Scientist: The target is a SnoaL-like domain-containing protein from the fungus Favolaschia claudopus, possibly just one domain of it. Its sequence is: MTIKATLESKQLQNAHAFLALMSVPDFDGVAELLAPNFMLEFFPESLSPPGGKHALNGKETVKFFKRATDDVFEYIVYLPPLYTFQGPDAVVIHVKSEGMTKSQRKYENEYMYTFQFSGEKIVKLGQFVDSKYYAEFFGAGGVAAAGACDSDA
The binder is a nanobody, a single antibody domain that reaches its target mainly through three loops, CDR1 to CDR3. The starting sequence is: DVQLVESGGGLVQAGGSLGLSCAASGTTGSLNRMGWYRQAPGKQREMVATSTSSGSTNYADSAKGRFTISRDNAKNTVYLQMNSLKPEDTAVYYCNYLVASIETLAQRYWGQGTQVTVSS

Predicted structure:
């Protein structure tokens, strides 16, 4: 196995690991997968971003997802991917989630996650959601408004 | 195949206590979440309490302060101590086991359920 093929295998494993660790959740494990200059971007652009920020660095990303679990969701898990695609330093995963909010509403969304890598670490992540579902479920302000008025995430 | 064995249900008077246990067998992963869900007649199944293999816990508001989840990772067993029981706690309680792996992401398994009945 070539050095390039070994790196691509690790990148695919780490994209899957991100989603698996999010499902437990294990946020320390998630943080270990991220490059120091990591950025998360929210899509589609027409949808108001959670907490008013279009992009989050690594610390902000972990904090945001932890607050979602602490304040909004009793649980949210990613199901086995519908599709996984890999290119040079990139993985795209088409996946659905299943969850329950603390207000006892079932949450079943669908995502395109675009992972970009620097070495084995995730350096950029795009989260594209079913915007109609997300907007109808949470309304204005998204997941941050549903749990609290704190916009720090 | 993962199998979940639940025990500890039964009939109890309001204000009383019960302990539930659930042992998972056939597991292949150390990264997991175990917990308890319940379903009352005519209602949707709801989370009661969960505990991750890393030691994190999560409780429904209705359970906070009255119920305590604990786990024995070596035995893959989760316990739910239910105190100050109320008639509205009457439900079938299901053990849930979520195992996460790099290969398959999350896989969820359910127990057969144990009846808890709280009489007034």
């Amino acid at each position: 196995m070539t050095i390039k093929a070994t790196l691509e295998s690790k990148q695919l494993q780490n994209a899957h690991a991100f989603l698996a660790l999010m499902s437990v959740p294990d946020f320390d494990g998630v943080a270990e997968l991220l490059a120091p200059n990591f950025m998360l971007e929210f899509f589609p652009e027409s949808l108001s971003p959670p907490g008013g920020k279009h992009a989050l660095n690594g610390k902000e990303t972990v904090k945001f997802f932890k607050r979602a679990t602490d304040d909004v969701f009793e649980y949210i898990v990613y199901l086995p991917p519908l599709y996984t695609f890999q290119g040079p330093d990139a993985v795209v995963i088409h996946v659905k989630s299943e969850g329950m909010t603390k207000s006892q509403r079932k949450y079943e969304n669908e995502y395109m996650y675009t992972f970009q890598f620097s070495g084995e670490k995730i350096v950029k992540l795009g989260q594209f959601v079913d915007s109609k579902y997300y907007a109808e479920f949470f309304g204005a302000g998204g997941v941050a408004a549903a749990g609290a008025c704190d916009s720090d995430a | 195949d993962v199998q979940l064995v639940e025990s500890g249900g039964g009939l109890v008077q309001a204000g009383g206590s019960l302990g539930l246990s659930c042992a998972a067998s056939g597991t292949t992963g150390s990264l997991n979440r175990m917990g308890w869900y319940r379903q009352a007649p005519g209602k949707q199944r709801e989370m009661v309490a969960t505990s991750t293999s890393s030691g994190s816990t999560n409780y429904a508001d209705s359970a906070k302060g009255r119920f305590t989840i604990s786990r024995d990772n070596a035995k893959n067993t989760v316990y739910l101590q239910m105190n100050s029981l109320k008639p509205e706690d009457t439900a079938v309680y299901y053990c849930n086991y979520l195992v996460a792996s790099i290969e398959t992401l999350a896989q969820r398994y359910w127990g057969q359920g144990t009846q808890v009945t709280v009489s007034s």
Where does it sit?

Colleague: On a patch built from a target helix (Gln13 to Val24), the loop after it (Pro25, Asp26), the nearby Asp28, and a strand with Glu74, Tyr75 and Val77, with Pro80 at the edge. Much of the helix face is small and greasy, while the loop and strand add acidic groups. Nothing here is measured: the structures are modelled, and each verdict on binding is computed from how a structure prediction model rates the interface.

Scientist: Start in CDR3 with A100W/T104W. The binder's Ala100 packs against target Ala20, and Thr104 only grazes Pro80. Is this double swap likely to hurt the interaction?

Colleague: Yes, it is predicted to hurt it, plainly though not drastically. Neither tryptophan is placed with confidence, so there are no new contacts to read. Tryptophan is far larger than alanine or threonine, so crowding is a reasonable inference. The start remains the current lead.

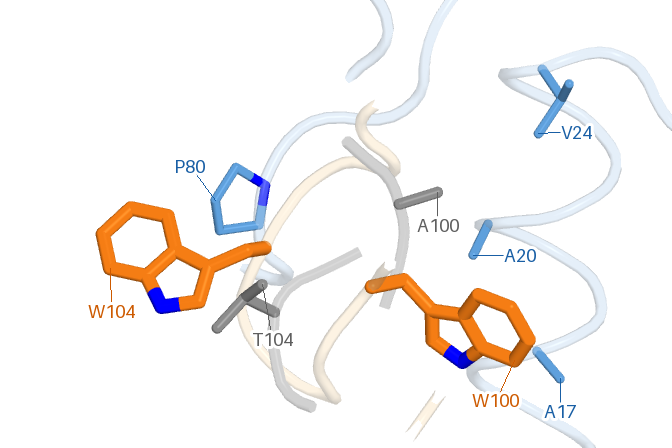
Close-up of A100W/T104W, old side chains gray, new ones orange, and target residues Ala17, Ala20, Val24 and Pro80 blue. Throughout, dashed lines are the polar contacts of just the one model drawn; the text follows the consensus of the predictions, so the two can differ.

Scientist: Next, I102Y/T104G, also in CDR3. Ile102 packs on Gln13 and Ala17, and its backbone hydrogen-bonds to His16. Thr104 still just grazes Pro80. Stronger or weaker binder?

Colleague: Stronger, by a large predicted margin. Tyr102 now packs on Ala17 alone, and Gly104 lightly touches His16, Tyr78 and Leu79. Nearby, Leu105 leaves His16, Leu19 and Ala20 for Pro80, while Ser54 reaches Asp26. Perhaps the small glycine lets the loop resettle, but the swaps came together, so neither earns sole credit. Both carry forward.

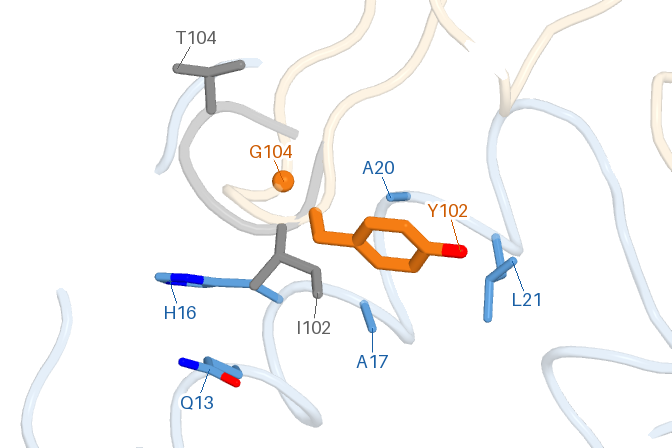
Close-up of I102Y/T104G with target residues Gln13, His16, Ala17, Ala20 and Leu21.

Scientist: On that lead, take L31F/L98R. Leu31 in CDR1 packs on Leu21, and Leu98 in CDR3 packs on Val77. Does the pair make the binder stickier?

Colleague: Yes, much stickier, by prediction. Phe31 spreads over Ala17, Ala20 and Leu21, and Arg98 packs on Val24. The whole pose shifts too: Thr52 and Ser54 in CDR2 now hydrogen-bond to Asp26, while Arg33 gives up its hydrogen bond to the backbone of Val24. A broad aromatic ring probably suits the greasy helix, though the pair can't be separated here. Both swaps join the current lead.

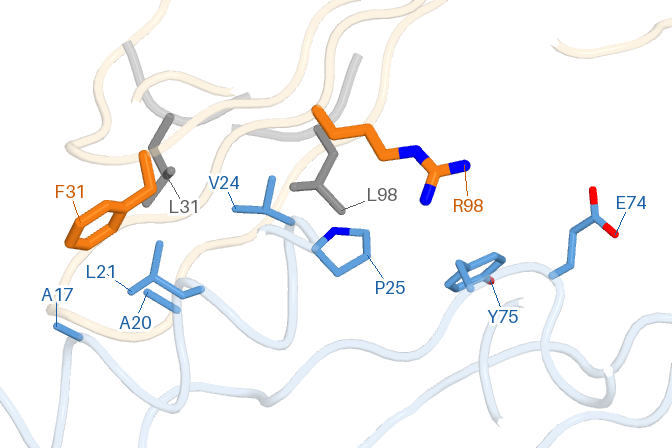
Close-up of L31F/L98R with target residues Ala17, Ala20, Leu21, Val24, Pro25, Glu74 and Tyr75.

Scientist: What about R33W/R98D? Arg33 in CDR1 packs on Val24 and Pro25, and Arg98 on Val24. Would that hurt the interaction?

Colleague: Yes, badly, according to the predictions. Neither new side chain gets a trustworthy position. The mutant removes two positive charges and adds a negative one near a site containing Asp26 and Glu74, which may explain the drop. The lead is unchanged.

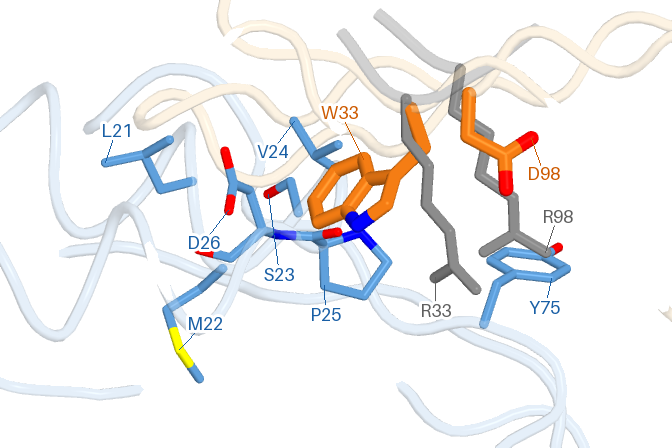
Close-up of R33W/R98D, laid onto the earlier design's pose, with target residues Leu21, Met22, Ser23, Val24, Pro25, Asp26 and Tyr75.

Scientist: Try S53L/R108E. Ser53 in CDR2 lightly touches Asp26, and Arg108 in CDR3 packs on Tyr75. Stronger or weaker?

Colleague: Weaker, and the predicted loss is large. Leu53 touches Asp26 as lightly as serine did, but Glu108 has no steady target contact. Ala106 also moves from Val77 to Ser23. Losing the Tyr75 packing is a likely contributor, even though Arg98 gains a hydrogen bond to the backbone of Val24. The lead stands.

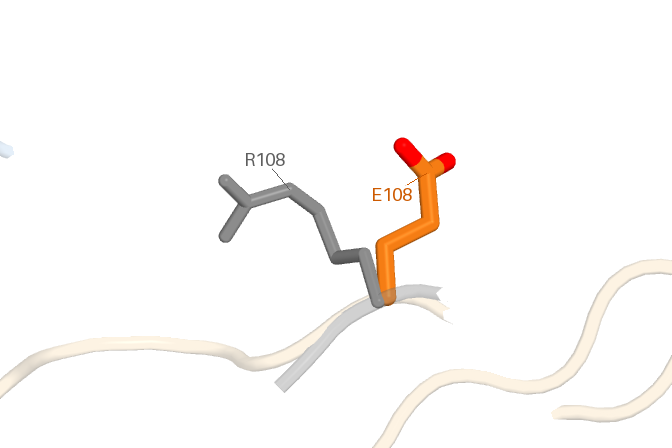
Close-up of R108E, with the old binder laid onto the new pose and no target residue close enough to draw.

Scientist: F31I/R98L, then. Phe31 covers Ala17, Ala20 and Leu21, and Arg98 packs on Val24. Is this mutant stickier?

Colleague: No, it is predicted to be far less sticky. Both new side chains are placed too uncertainly to describe. Isoleucine lacks phenylalanine's flat ring and leucine lacks arginine's charge; either loss could matter, and the pair doesn't say which dominates. Phe31 and Arg98 stay.

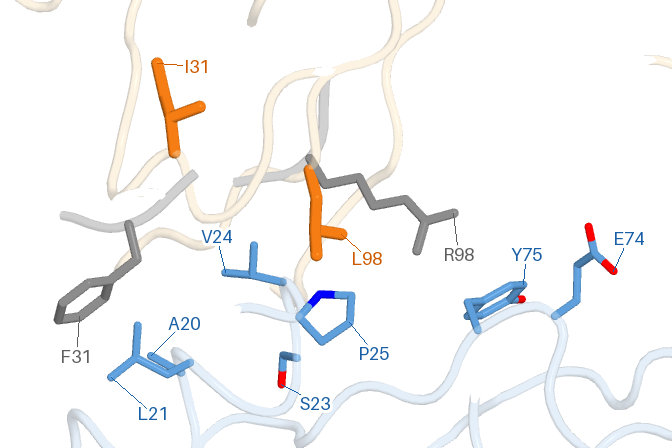
Close-up of F31I/R98L, laid onto the earlier design's pose, with target residues Ala20, Leu21, Ser23, Val24, Pro25, Glu74 and Tyr75.

Scientist: Now R33L/R108L. Arg33 packs on Val24 and Pro25, Arg108 on Tyr75. Likely to hurt?

Colleague: Yes, severely, by prediction. Yet much of the packing survives: Leu33 keeps Val24 but loses Pro25, and Leu108 still sits on Tyr75. That hints that the arginines offer more than greasy surface, probably their positive charge. The current lead keeps both.

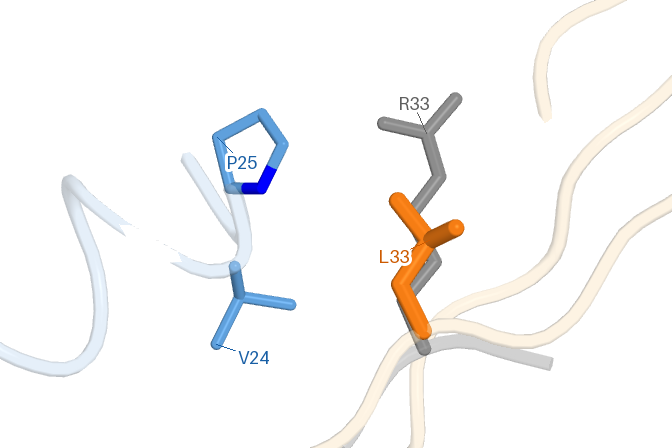
Close-up of R33L with target residues Val24 and Pro25.

Scientist: In CDR2, S53P/S54D. Ser53 brushes Asp26, while Ser54 hydrogen-bonds to it. Would you call the result stronger or weaker?

Colleague: Weaker, with another large predicted fall. The model can't settle either new residue. An aspartate beside the target's Asp26 would likely repel it, and proline stiffens the backbone, so either swap may be to blame. Neither is kept.

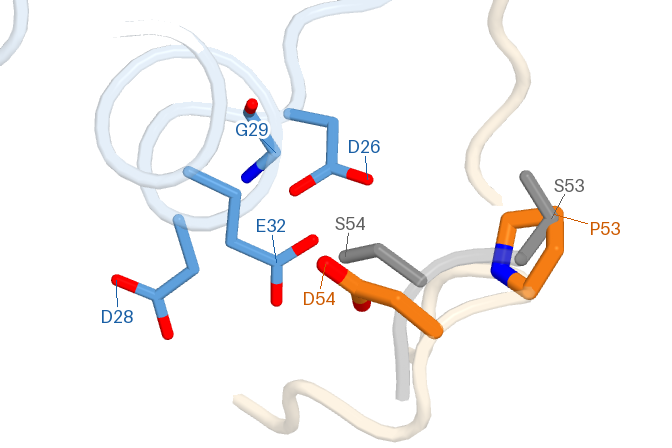
Close-up of S53P/S54D, laid onto the earlier design's pose, with target residues Asp26, Asp28, Gly29 and Glu32.

Scientist: T52L/E103L: Thr52 in CDR2 hydrogen-bonds to Asp26 and packs on it, and Glu103 in CDR3 skims Pro80 and Pro81. Any stickier?

Colleague: No, much less sticky in the predictions. Both leucines lack a confident placement. A leucine side chain can't hydrogen-bond, so losing the polar link to Asp26 is a plausible cause, with E103L's share unknown. The lead holds.

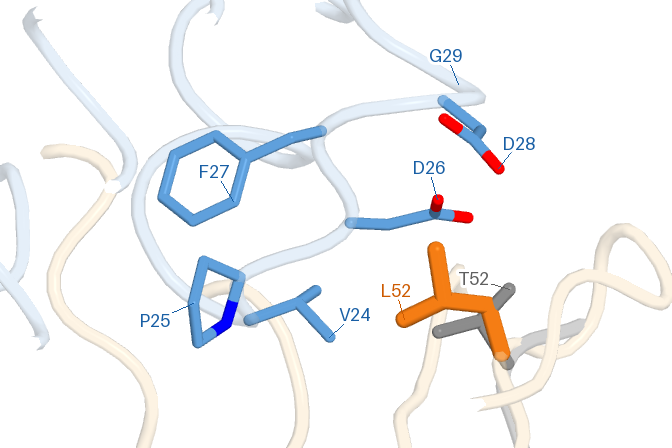
Close-up of T52L, laid onto the earlier design's pose, with target residues Val24, Pro25, Asp26, Phe27, Asp28 and Gly29.

Scientist: S53K/S101K puts in two positive charges. Ser53 lightly touches Asp26, and Ser101 in CDR3 lightly touches Ala20. Does it hurt?

Colleague: Yes, by a wide predicted margin. Oddly, both lysines keep those same light touches, and Glu103 and Leu105 even gain packing, on His16 and on Leu79 and Pro80. The contacts don't explain the loss. The serines remain.

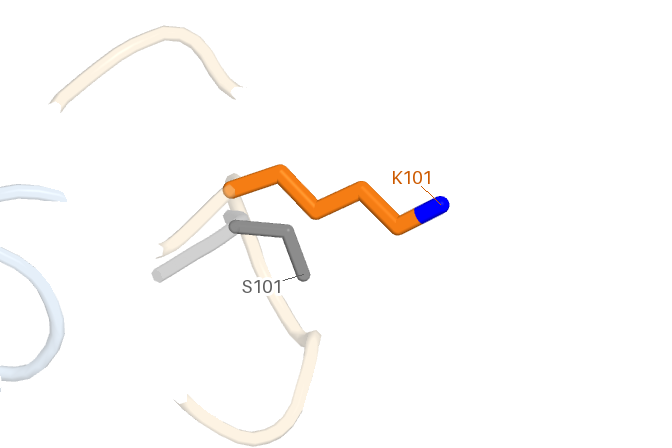
Close-up of S101K, with no target residue close enough to draw.

Scientist: M34P/E103D? Met34 in CDR1 has no steady target contact, and Glu103 skims Pro80 and Pro81. Stronger or weaker?

Colleague: Weaker, and heavily so, by prediction. Neither replacement is confidently positioned. Since Met34 doesn't hold the target directly, proline's rigidity may be disturbing the nanobody itself, but that is only an inference. The lead doesn't change.

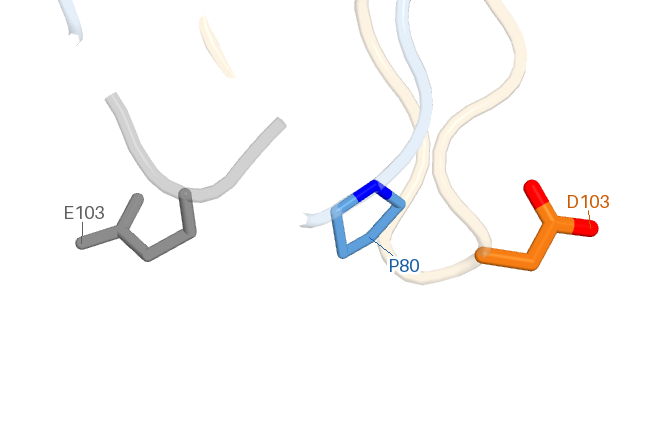
Close-up of E103D, laid onto the earlier design's pose, with target residue Pro80.

Scientist: Consider N32T/G104E. Asn32 in CDR1 grazes Val24, and Gly104 grazes Tyr78, Leu79 and Pro80. Is it stickier?

Colleague: No, the computed binding is far poorer. Thr32 grazes Val24 just as before, but Glu104 finds no steady contact and Tyr102 loses His16. Leu105 gains packing on Leu79 and Pro80, evidently not enough. A bulky charge probably fits badly where tiny glycine sat. Gly104 stays.

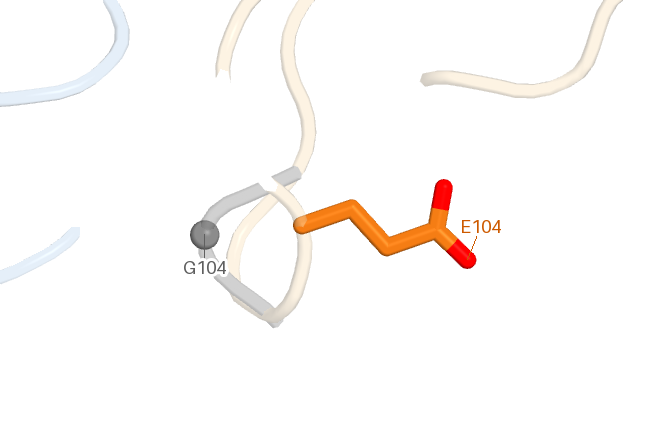
Close-up of G104E, with the old binder laid onto the new pose and no target residue close enough to draw.

Scientist: And S56H/G104D? Ser56 in CDR2 hydrogen-bonds to Asp28 and packs on it; Gly104 has the light touches you just described. Would this hurt?

Colleague: Yes, a great deal, as predicted. Neither new side chain has a reliable position. Histidine is much larger than serine, and aspartate again brings size and charge to position 104, so both are suspects. The lead is as before.

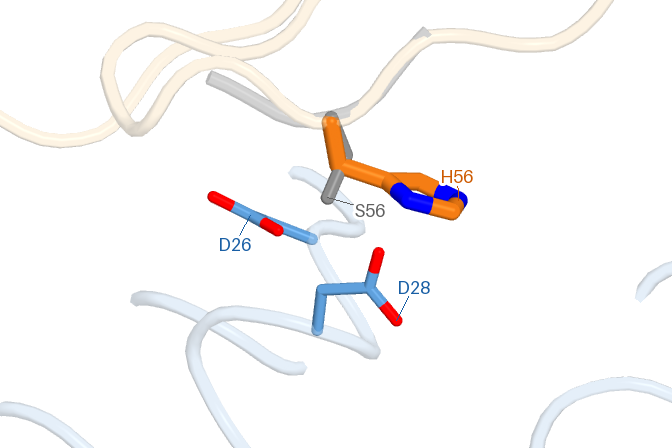
Close-up of S56H, laid onto the earlier design's pose, with target residues Asp26 and Asp28.

Scientist: N58D/Y102I, then. Asn58 in CDR2 has no steady contact, while Tyr102 packs on Gln13, His16 and Ala17. Stronger or weaker binder?

Colleague: Stronger, a plain predicted gain. Asp58 forms a salt bridge with the target's Lys66, a natural pairing of opposite charges. Ile102 keeps His16 and Ala17 but drops Gln13. Arg33 and Arg98 also gain hydrogen bonds to the backbones of Pro25 and Glu74. The salt bridge is a likely help, though not an isolated one. Both swaps enter the lead, returning position 102 to its original isoleucine.

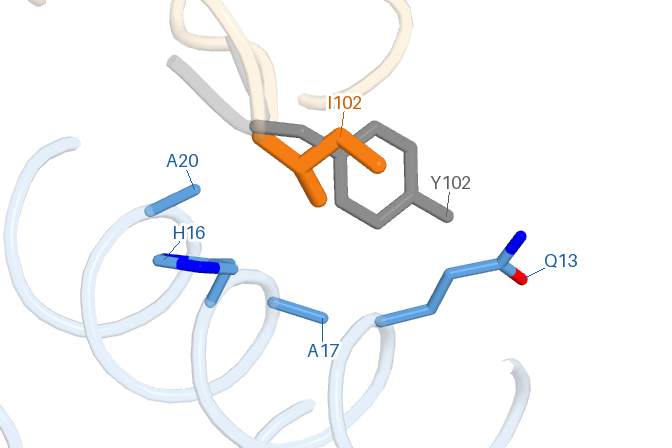
Close-up of Y102I with target residues Gln13, His16, Ala17 and Ala20.

Scientist: With that lead, D58N/R98L. Asp58 holds Lys66; Arg98 packs on Val24 and hydrogen-bonds to the backbone of Glu74. Does it get stickier?

Colleague: No, far less sticky, by prediction. Asn58 has no steady contact, and Leu98 keeps only Val24. Arg33's hydrogen bond to Pro25 goes, as does Ile102's packing on His16 and Ala17. Losing two polar anchors together fits the drop, without ranking them. Asp58 and Arg98 stay.

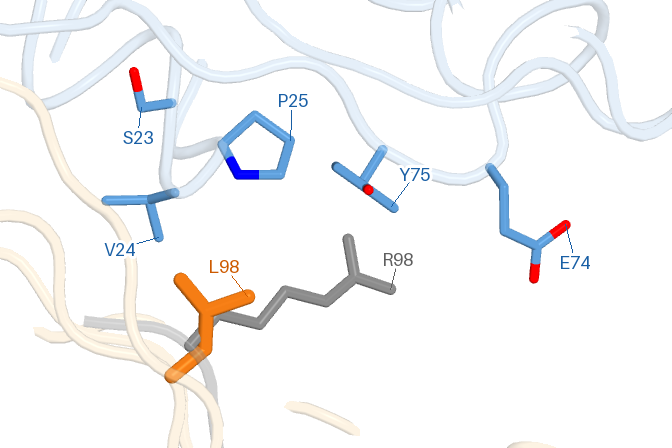
Close-up of R98L with target residues Ser23, Val24, Pro25, Glu74 and Tyr75.

Scientist: F31W/L105I: Phe31 covers Ala17, Ala20 and Leu21, and Leu105 in CDR3 lightly touches Pro80. Likely to hurt?

Colleague: No, the interaction probably stays about the same. Trp31 packs on the same three residues, and Ile105 packs on Leu79 and Pro80, but Thr52 loses its hydrogen bond to Asp26. One large aromatic seems to stand in for another. With no clear gain, the lead keeps Phe31 and Leu105.

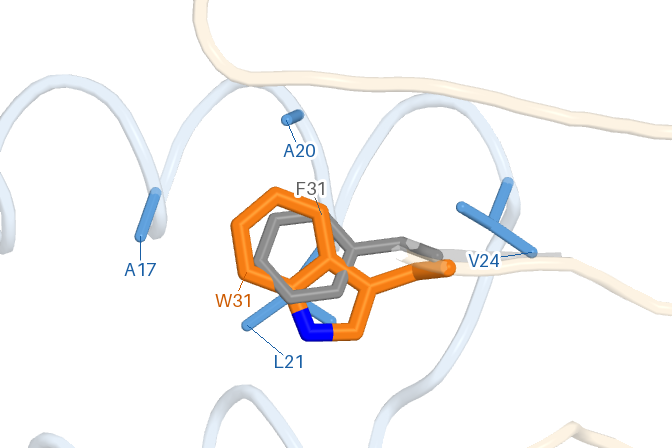
Close-up of F31W with target residues Ala17, Ala20, Leu21 and Val24.

Scientist: R33E/T52K? Arg33 hydrogen-bonds to the backbone of Pro25, and Thr52 both hydrogen-bonds to and packs on Asp26. Stronger or weaker?

Colleague: Weaker, by a large predicted margin. Glu33 only grazes Val24. Lys52 still packs on Asp26 and hydrogen-bonds to the backbone of Pro25, but the Asp58 to Lys66 salt bridge disappears. Reversing the charge at 33 near Asp26 is a plausible culprit. The lead survives.

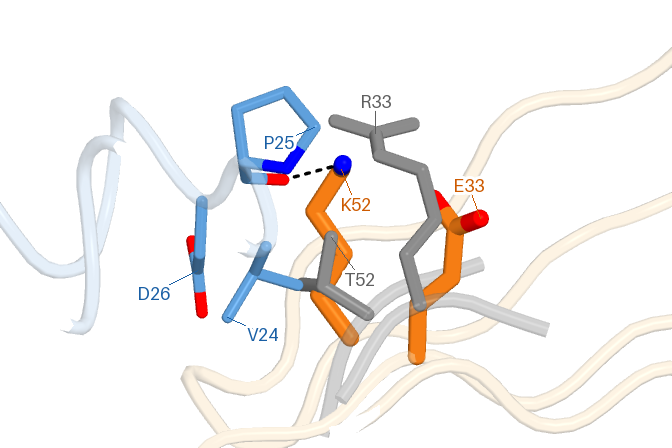
Close-up of R33E/T52K with target residues Val24, Pro25 and Asp26.

Scientist: So which design comes out on top?

Colleague: The lead from N58D/Y102I, predicted to be far better than the start. It differs by four swaps: L31F, N58D, L98R and T104G. Its sequence is: DVQLVESGGGLVQAGGSLGLSCAASGTTGSFNRMGWYRQAPGKQREMVATSTSSGSTDYADSAKGRFTISRDNAKNTVYLQMNSLKPEDTAVYYCNYRVASIEGLAQRYWGQGTQVTVSS

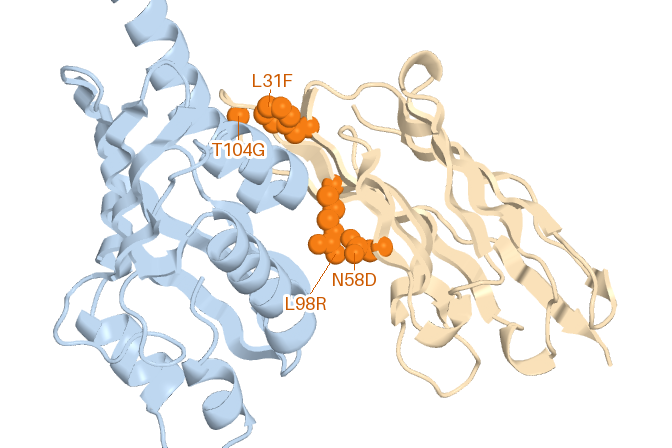
The whole final complex, target pale blue and binder pale orange, with side chains that differ from the start as orange spheres.

Scientist: What does this target want from a binder?

Colleague: The predictions favor a large aromatic at 31 over the helix's Ala17, Ala20 and Leu21: phenylalanine and tryptophan score alike, while the isoleucine mutant falls. Beside it, Ala100 should stay small. Position 102 accepts tyrosine or isoleucine, each having appeared in an improved design.

They also favor arginine at 33, 98 and 108, around Val24, Pro25, Glu74 and Tyr75. Every swap away from these in the improved designs scores far worse, though always with a partner swap.

In CDR2, keep small polar residues at 52, 54 and 56 to hydrogen-bond with Asp26 and Asp28, and an aspartate at 58 for Lys66. Ser53 is best left alone, although its contacts don't show why.

Avoid added negative charge near Asp26, and bulk or charge at 104, where glycine does best. Proline at 34 or 53 is also a poor bet. Because the swaps came in pairs, these are leanings from a model, not proven rules, and whether the nanobody really binds remains unknown.